Nanobody mutations against a DUF2958 domain-containing protein

The target is a DUF2958 domain-containing protein from Bacillota: MVKLMTKRIEQSLLQHPLSSQNGKGFNAEIAVMFYNSEGPGTWILTEGEKQENGDWLLFGYCCIWEWEWGYVMLSELEELEFSIKEFKDAAGRKVKEYV

The starting nanobody, numbered sequentially along its chain: QVQLQESGGGLVQAGGSLRLSCTTSGRTSDIKSLSWFRQAPGEEREFVGAIMVKRDSTYYADSVKGRFTISRDNAKNTFYLQMNSLKTEDTAVYYCAARLYLIASISAESYKYWGQGTQVTVSS

Here is the predicted structure of the unmutated complex.
């Protein structure tokens, strides 16, 4: 079990609540980016919302097999184990810089 | 693998309410998310909202936010779409779709498991 949330990531996500970047598409600002260091998986997350149970509902441009816009729970990423890492220095950049 | 069946559609006046059901069967414990889509004549299927099974966390398209609510009854293997304050533009065939995959996509093309659809008609 890996913990992905940090105070820095939380602050970035608080600046980009769910629905805050509707319509921007690839021009949306990245709040946090995760990747699988040992297999497929890249999550370019642009928005998020802390849930009552302490989990996070995240939205972004994601790829395990194909790129798609969608939602993922932070705890689902953490359950993919130790291979999921934050791609540092992505926050504040635009999604289009990485596609 | 997973089968879905919608029910509860019908004719309702604008401002009214309707609750749709999506009953699931088969490998229902494998479902990671349940999404509702709708399709008006001549249009593509439009994302309405989703429930992430892992925490019952929900998300809604802006056009229905505040008016529609997704919930589930795990004991009955059933998900619900409660539609309030209905408008004529909500008229469509409503579909539930499931994913056994951690991402709940907003694109209908990403879904493999669909119900047959149920018609909702909102009259003025």
């Amino acid at each position: 079990m890996v913990k992905l949330m940090t105070k820095r990531i939380e602050q970035s996500l608080l600046q980009h609540p769910l629905s805050s970047q509707n319509g921007k598409g690839f021009n949306a600002e990245i709040a946090v980016m995760f990747y699988n260091s040992e297999g497929p998986g890249t999550w370019i997350l642009t928005e998020g919302e802390k849930q009552e149970n302490g989990d996070w509902l995240l939205f972004g441009y994601c790829c395990i097999w194909e790129w798609e816009w969608g939602y993922v729970m932070l705890s689902e990423l953490e359950e993919l184990e130790f291979s999921i890492k934050e791609f540092k220095d992505a926050a504040g950049r635009k999604v289009k810089e990485y596609v | 693998q997973v089968q879905l069946q919608e029910s509860g559609g019908g004719l309702v006046q604008a401002g009214g309410s309707l609750r749709l059901s999506c009953t699931t069967s088969g490998r229902t414990s494998d479902i990671k998310s349940l999404s509702w889509f709708r399709q008006a004549p001549g249009e593509e299927r439009e994302f309405v909202g989703a429930i992430m099974v892992k925490r019952d966390s929900t998300y809604y398209a802006d056009s229905v936010k505040g008016r529609f609510t997704i919930s589930r009854d795990n004991a009955k293997n059933t998900f619900y779409l409660q539609m309030n304050s209905l408008k004529t533009e909500d008229t469509a065939v409503y579909y539930c779709a499931a994913r056994l995959y951690l991402i709940a996509s907003i694109s209908a093309e990403s879904y493999k498991y669909w119900g047959q659809g149920t018609q909702v008609t909102v009259s003025s």

All structures and binding outcomes here come from computation, not from measurement.

Q: Is predicted complex formation favoured or disfavoured by S to K at position 110, in the binder's CDR3?

A: Strongly favoured, and this variant becomes the reference, the design that trials build on and are compared with. Serine hydrogen-bonds to target E68. Lysine rests against E68, forms a salt bridge with target E66 and hydrogen-bonds to the backbone of target W67. Its length and positive charge appear to suit this acidic patch.

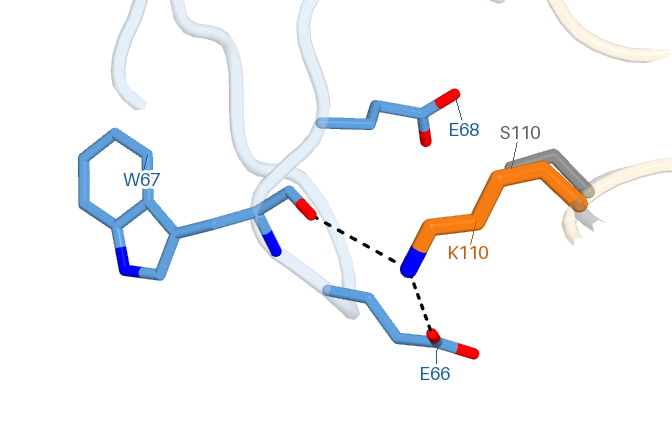
S (gray) to K (orange) at position 110, with target E66, W67 and E68 in blue. These views use one predicted model apiece and draw its polar contacts as dashes; some don't hold up in repeat predictions, and the text doesn't count them.

Q: Is Y in CDR3, from I to Y at position 106, predicted to be affinity-enhancing, affinity-reducing or neutral?

A: Sharply affinity-reducing. Isoleucine nestles against target F59, W69 and Y71 and pairs its backbone with W69. The variant cannot be placed reliably, perhaps because tyrosine is too bulky for this aromatic surface.

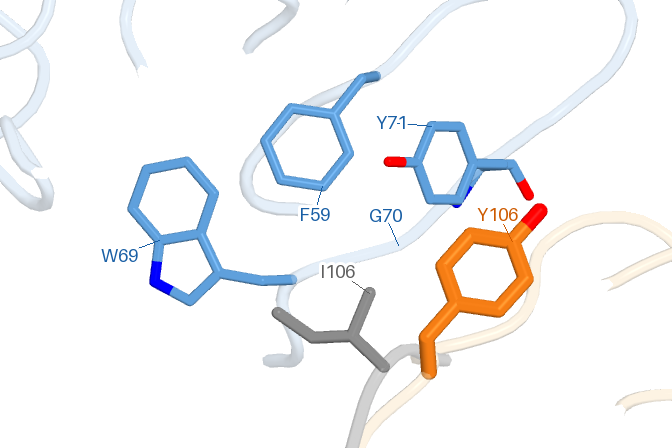
I to Y at position 106, overlaid on the reference pose, with target F59, W69 and Y71.

Q: Is the binder expected to bind better with S to H at position 57, in CDR2?

A: No, much worse. Serine hydrogen-bonds to target Q51 and touches target M73. Histidine yields no dependable model of the complex, so crowding by its ring is only a possible cause.

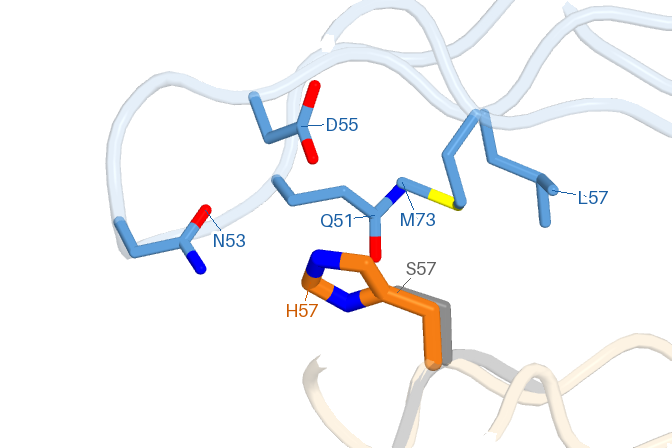
S to H at position 57, with target Q51, L57 and M73.

Q: Would K to N at position 32, in CDR1, make predicted binding worse or better?

A: Far worse. Lysine forms a salt bridge with target E76, which short, neutral asparagine cannot replace. That loss may matter, though the variant's placement is uncertain.

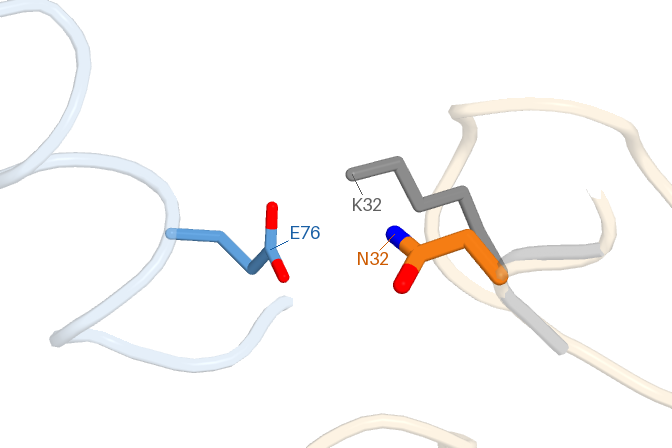
K to N at position 32, overlaid on the reference pose, with target E76.

Q: With A to Q at position 104, in CDR3, would modelled binding suffer?

A: Yes, badly. The backbone hydrogen bond with target Y71 survives, but binder K32 and L102 lose contact with target E76, and binder R55 leaves target M73. The larger side chain may shift the whole binder.

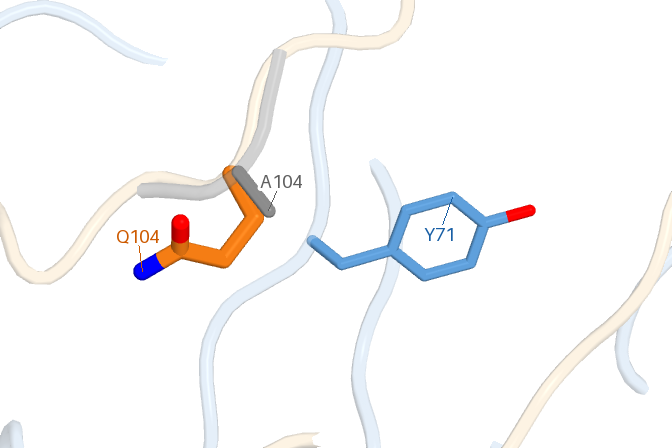
A to Q at position 104, with target Y71.

Q: Is computed complex formation favoured or disfavoured by K to I at position 54, in CDR2?

A: Disfavoured. Lysine lies along target S75 and E76 and forms a salt bridge with E79. Isoleucine touches target M73 and E76, which apparently does not repay the lost charge pair.

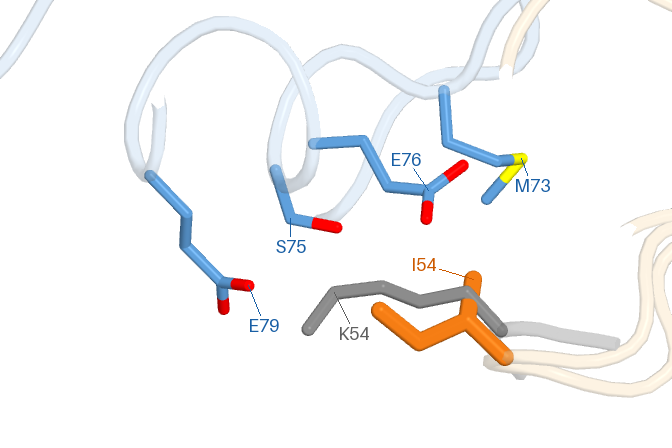
K to I at position 54, with target M73, S75, E76 and E79.

Q: How does the prediction classify K to Q at position 110: affinity-enhancing, affinity-reducing or neutral?

A: Affinity-reducing. Glutamine still rests on target E68 but loses the salt bridge with E66 and the hydrogen bond to W67. A long polar side chain seems insufficient without the charge.

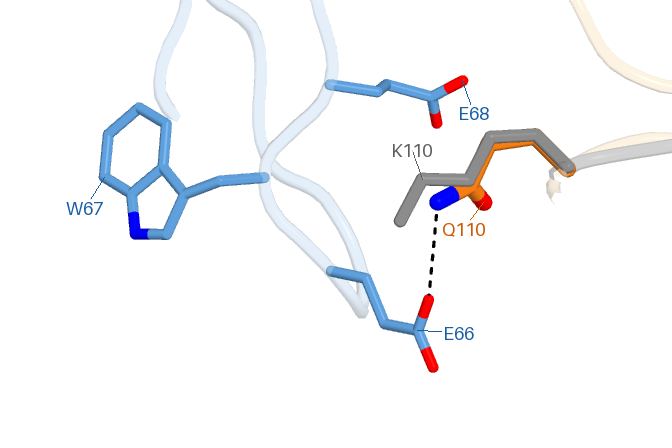
K to Q at position 110, with target E66, W67 and E68.

Q: Is binding predicted to be better with S to Y at position 105, in CDR3?

A: No, far worse. Serine hydrogen-bonds to the backbone of target W69. The variant has no trustworthy bound arrangement; there may be little room for a ring so near the target's main chain.

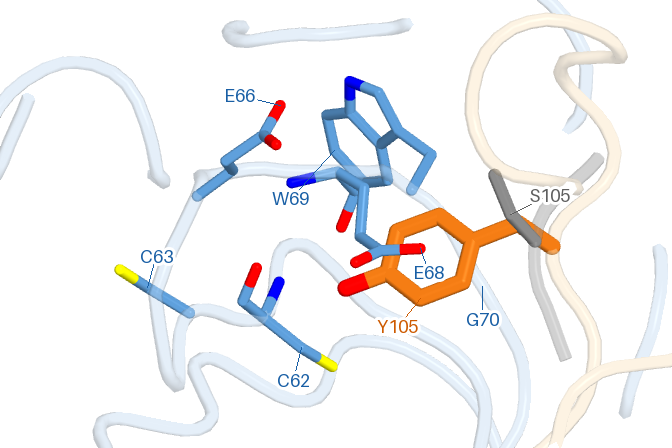
S to Y at position 105, overlaid on the reference pose, with target E68, W69 and G70.

Q: Would Y to F at position 101, L to V at position 102 and S to D at position 105, all in CDR3, together make expected binding worse or better?

A: Much worse. In the reference, binder Y101 touches target I64 and W65, binder L102 meets target I64, V72 and E76, and binder Y101 and S105 both hydrogen-bond to the target's backbone. The new contacts are uncertain. Aspartate might be repelled by target E68, but this trial cannot single out one mutation.

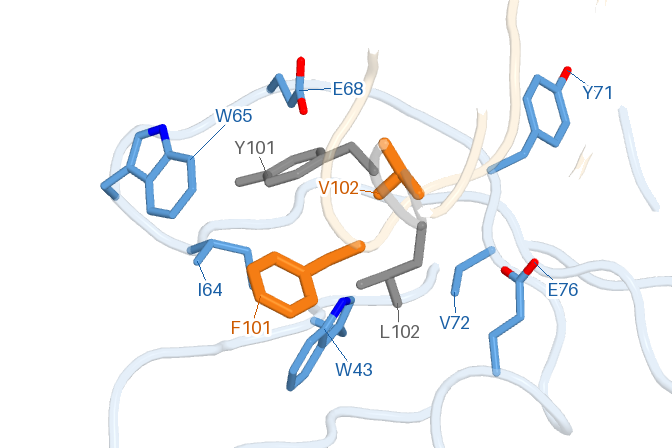
L to V at position 102 and Y to F at position 101, with target I64, W65, V72 and E76.

Q: If I to D at position 103, in CDR3, were made, would predicted binding suffer?

A: Yes, severely. Isoleucine fits against target C62, I64, E68 and G70. No convincing complex emerges with aspartate, whose charge probably sits poorly on a largely nonpolar patch beside a glutamate.

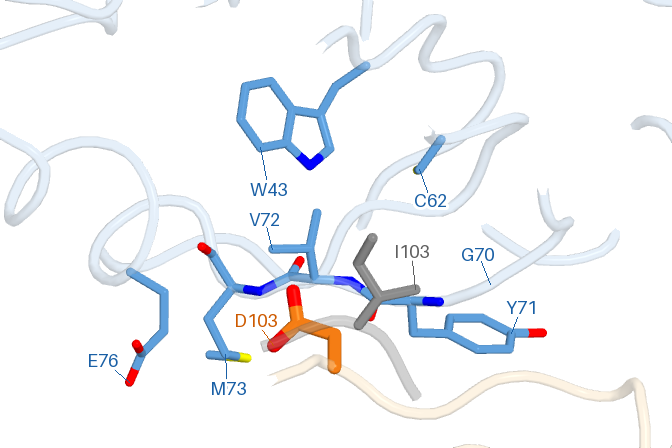
I to D at position 103, overlaid on the reference pose, with target W43, C62 and G70.

Q: Is modelled complex formation favoured or disfavoured by I to Y at position 103?

A: Strongly disfavoured. Isoleucine's fit beside target C62 and I64 gives way to an unresolved placement. Tyrosine may be too large or the wrong shape.

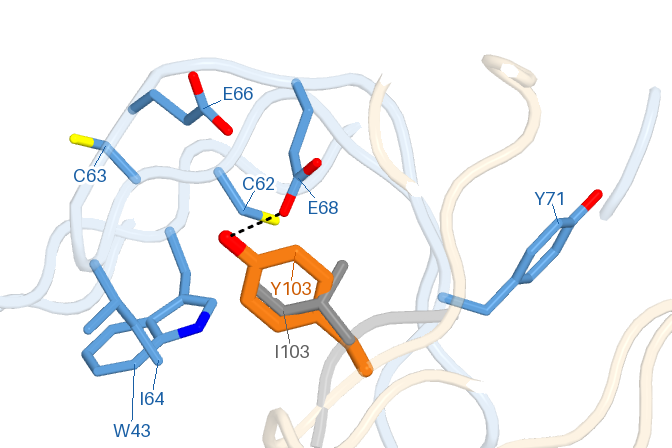
I to Y at position 103, with target C62, I64 and E68.

Q: Is I to F at position 103 expected to enhance affinity, reduce it or be neutral?

A: To reduce it greatly. Phenylalanine gives up target I64 and reaches W69, Y71 and V72. Elsewhere, binder Y59 gains target L57 and binder R55 trades target M73 for S75, while binder K32 and K54 lose target E76. The ring touches more residues but seems to disturb the wider fit.

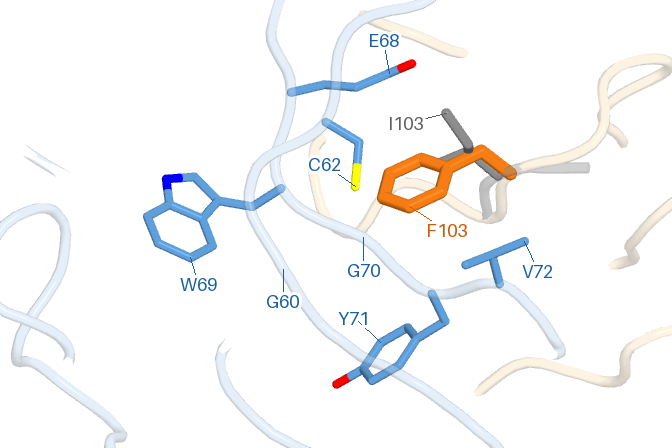
I to F at position 103, with target C62, W69, Y71 and V72.

Q: Is computed binding better with M to F at position 52 and S to V at position 57, in CDR2, plus L to I at position 102, in CDR3?

A: Yes, better, and all three enter the reference. Phenylalanine keeps methionine's contacts with target Y71 and M73 and adds L57 and V72. Valine loses serine's hydrogen bond but packs against target Q51, L57 and M73. Isoleucine adds target L80 to leucine's contacts. Fuller hydrophobic packing may outweigh the loss of binder K32's salt bridge, though no single mutation can be credited.

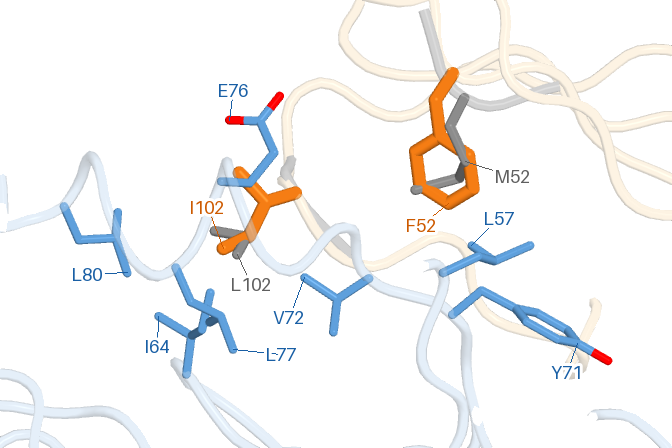
L to I at position 102 and M to F at position 52, with target L57, Y71, V72 and L80.

Q: Hypothetically, would S to L at position 105 make modelled binding worse or better?

A: Far worse. Serine here hydrogen-bonds to target E68 and the W69 backbone, whereas leucine merely leans on E68. Binder I106 also loses its backbone bond to target W69, and binder F47 and D62 lose target Y71 and N22, respectively. A small hydroxyl side chain seems to help seat the loop.

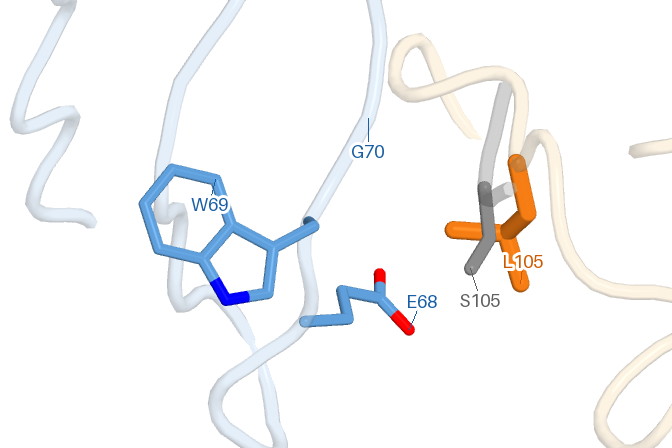
S to L at position 105, with target E68, W69 and G70.

Q: With Y to G at position 101, would predicted binding suffer?

A: No, it would improve, and the mutation joins the reference. Tyrosine rests on target W65, while glycine makes no lasting contact. Binder I102 gains target W43, and binder Y59 loses its hydrogen bond to target Y71. Glycine may let the loop settle differently, but the contacts do not clearly explain the gain.

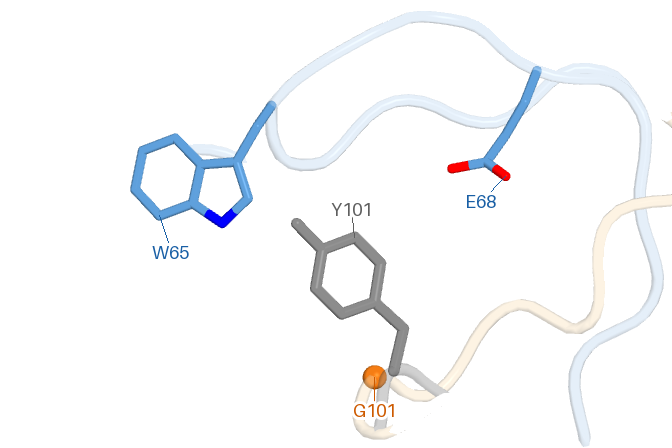
Y to G at position 101, with target W65 and E68.

Q: Is predicted complex formation favoured or disfavoured by combining F to G at position 52, R to S at position 55, also in CDR2, and I to T at position 103?

A: Heavily disfavoured. Glycine loses all of phenylalanine's packing. Arginine's salt bridges with target D55 and E79 and hydrogen bond to S75 disappear, with serine only grazing target M73. Threonine keeps target E68 and G70 but loses C62 and I64. Any of these losses could contribute.

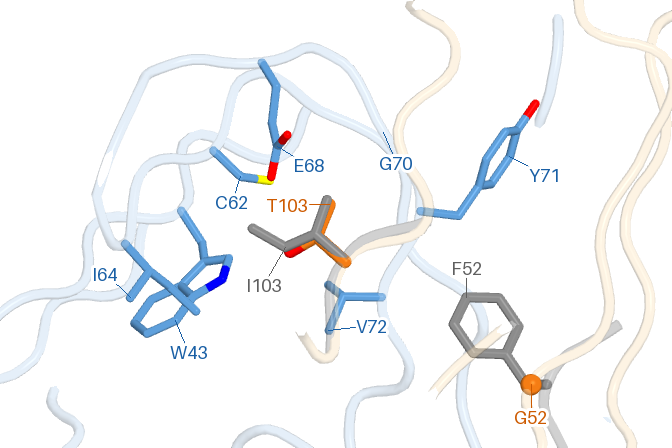
I to T at position 103 and F to G at position 52, with target C62, I64, Y71 and V72.

Q: Is A to D at position 104 computed to be affinity-enhancing, affinity-reducing or neutral?

A: Strongly affinity-reducing. The backbone bond with target Y71 again persists. Binder R55 gains contacts with target S75, but binder F47 leaves target Y71 and binder Y59 loses its hydrogen bond to target S19. As with glutamine, extra size or polarity may unsettle the interface.

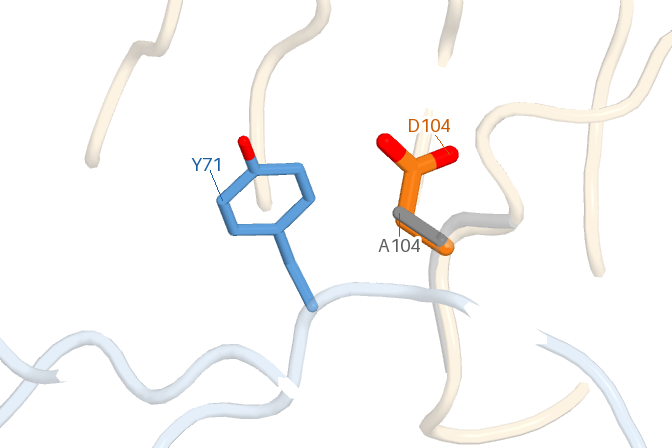
A to D at position 104, with target Y71.

Q: Is the current reference predicted to bind better with I to F at position 103?

A: No, worse, though the penalty is milder than before. Phenylalanine again exchanges target I64 for W69, Y71 and V72, and binder I102 swaps target W43 for L77. Isoleucine's branched shape appears to fit better in both backgrounds.

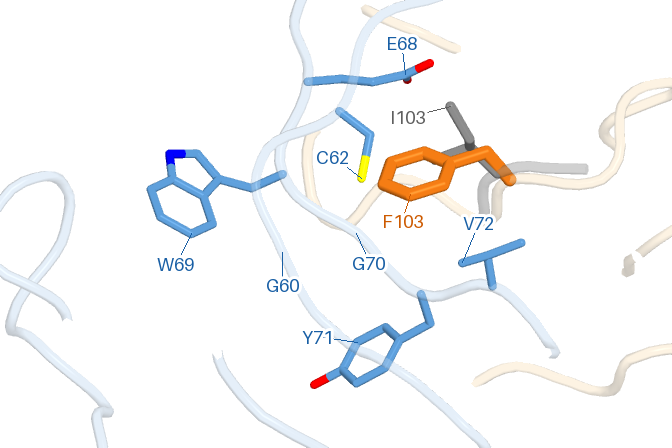
I to F at position 103, with target C62, E68, W69 and V72.

Q: Would R to H at position 55 make expected binding worse or better?

A: Neither; it is about the same, and the reference keeps arginine. Histidine loses the salt bridges with target D55 and E79, retains the hydrogen bond to S75 and packs against M73 and E76. Binder K54 gains a salt bridge with target E76, while binder F47 leaves target Y71. These changes may roughly cancel.

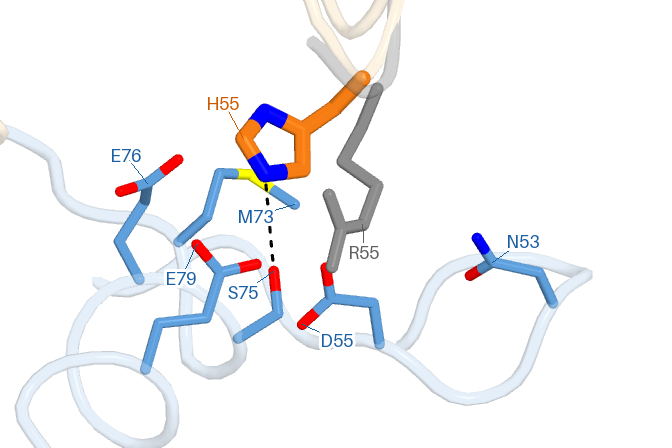
R to H at position 55, with target D55, M73, S75, E76 and E79.

The best design carries M to F at position 52, S to V at position 57, Y to G at position 101, L to I at position 102 and S to K at position 110. It is predicted to bind far better than the start, with a confidently modelled interface: QVQLQESGGGLVQAGGSLRLSCTTSGRTSDIKSLSWFRQAPGEEREFVGAIFVKRDVTYYADSVKGRFTISRDNAKNTFYLQMNSLKTEDTAVYYCAARLGIIASISAEKYKYWGQGTQVTVSS

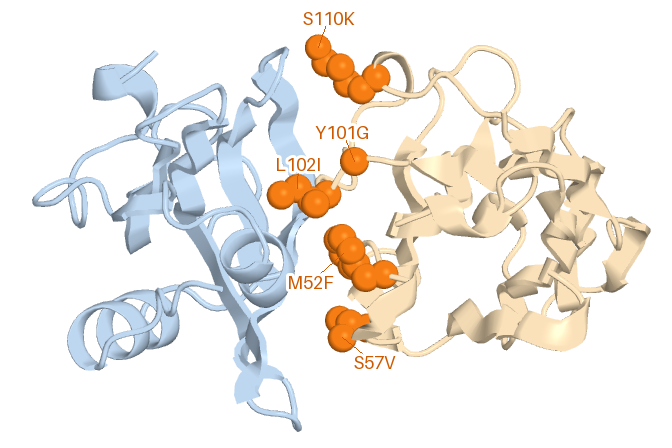
The final complex, with the target pale blue, the binder pale orange and side chains that differ from the start as orange spheres.

The predictions favour a CDR3 that pairs its backbone with the target's strand, binder A104 with target Y71 and binder I106 with target W69. This stretch does best with isoleucine at binder positions 103 and 106, small alanine at 104 and hydrogen-bonding serine at 105. Nearby, hydrophobic binder F52, V57 and I102 are favoured as a group over target W43, L57, Y71, V72 and M73, and glycine is preferred to tyrosine at binder position 101. Binder F47 and Y59 also touch target Y71, but are not varied.

They also favour positive charges facing the target's acids: binder K110 with target E66, binder K54 with target E79, and binder K32 with target E76, a pair present again in the final model. Binder position 55 accepts arginine or histidine. The predictions argue against removing those lysines, placing rings at binder positions 57, 103, 105 or 106, enlarging 104 or 105, or putting aspartate at 103 or 104.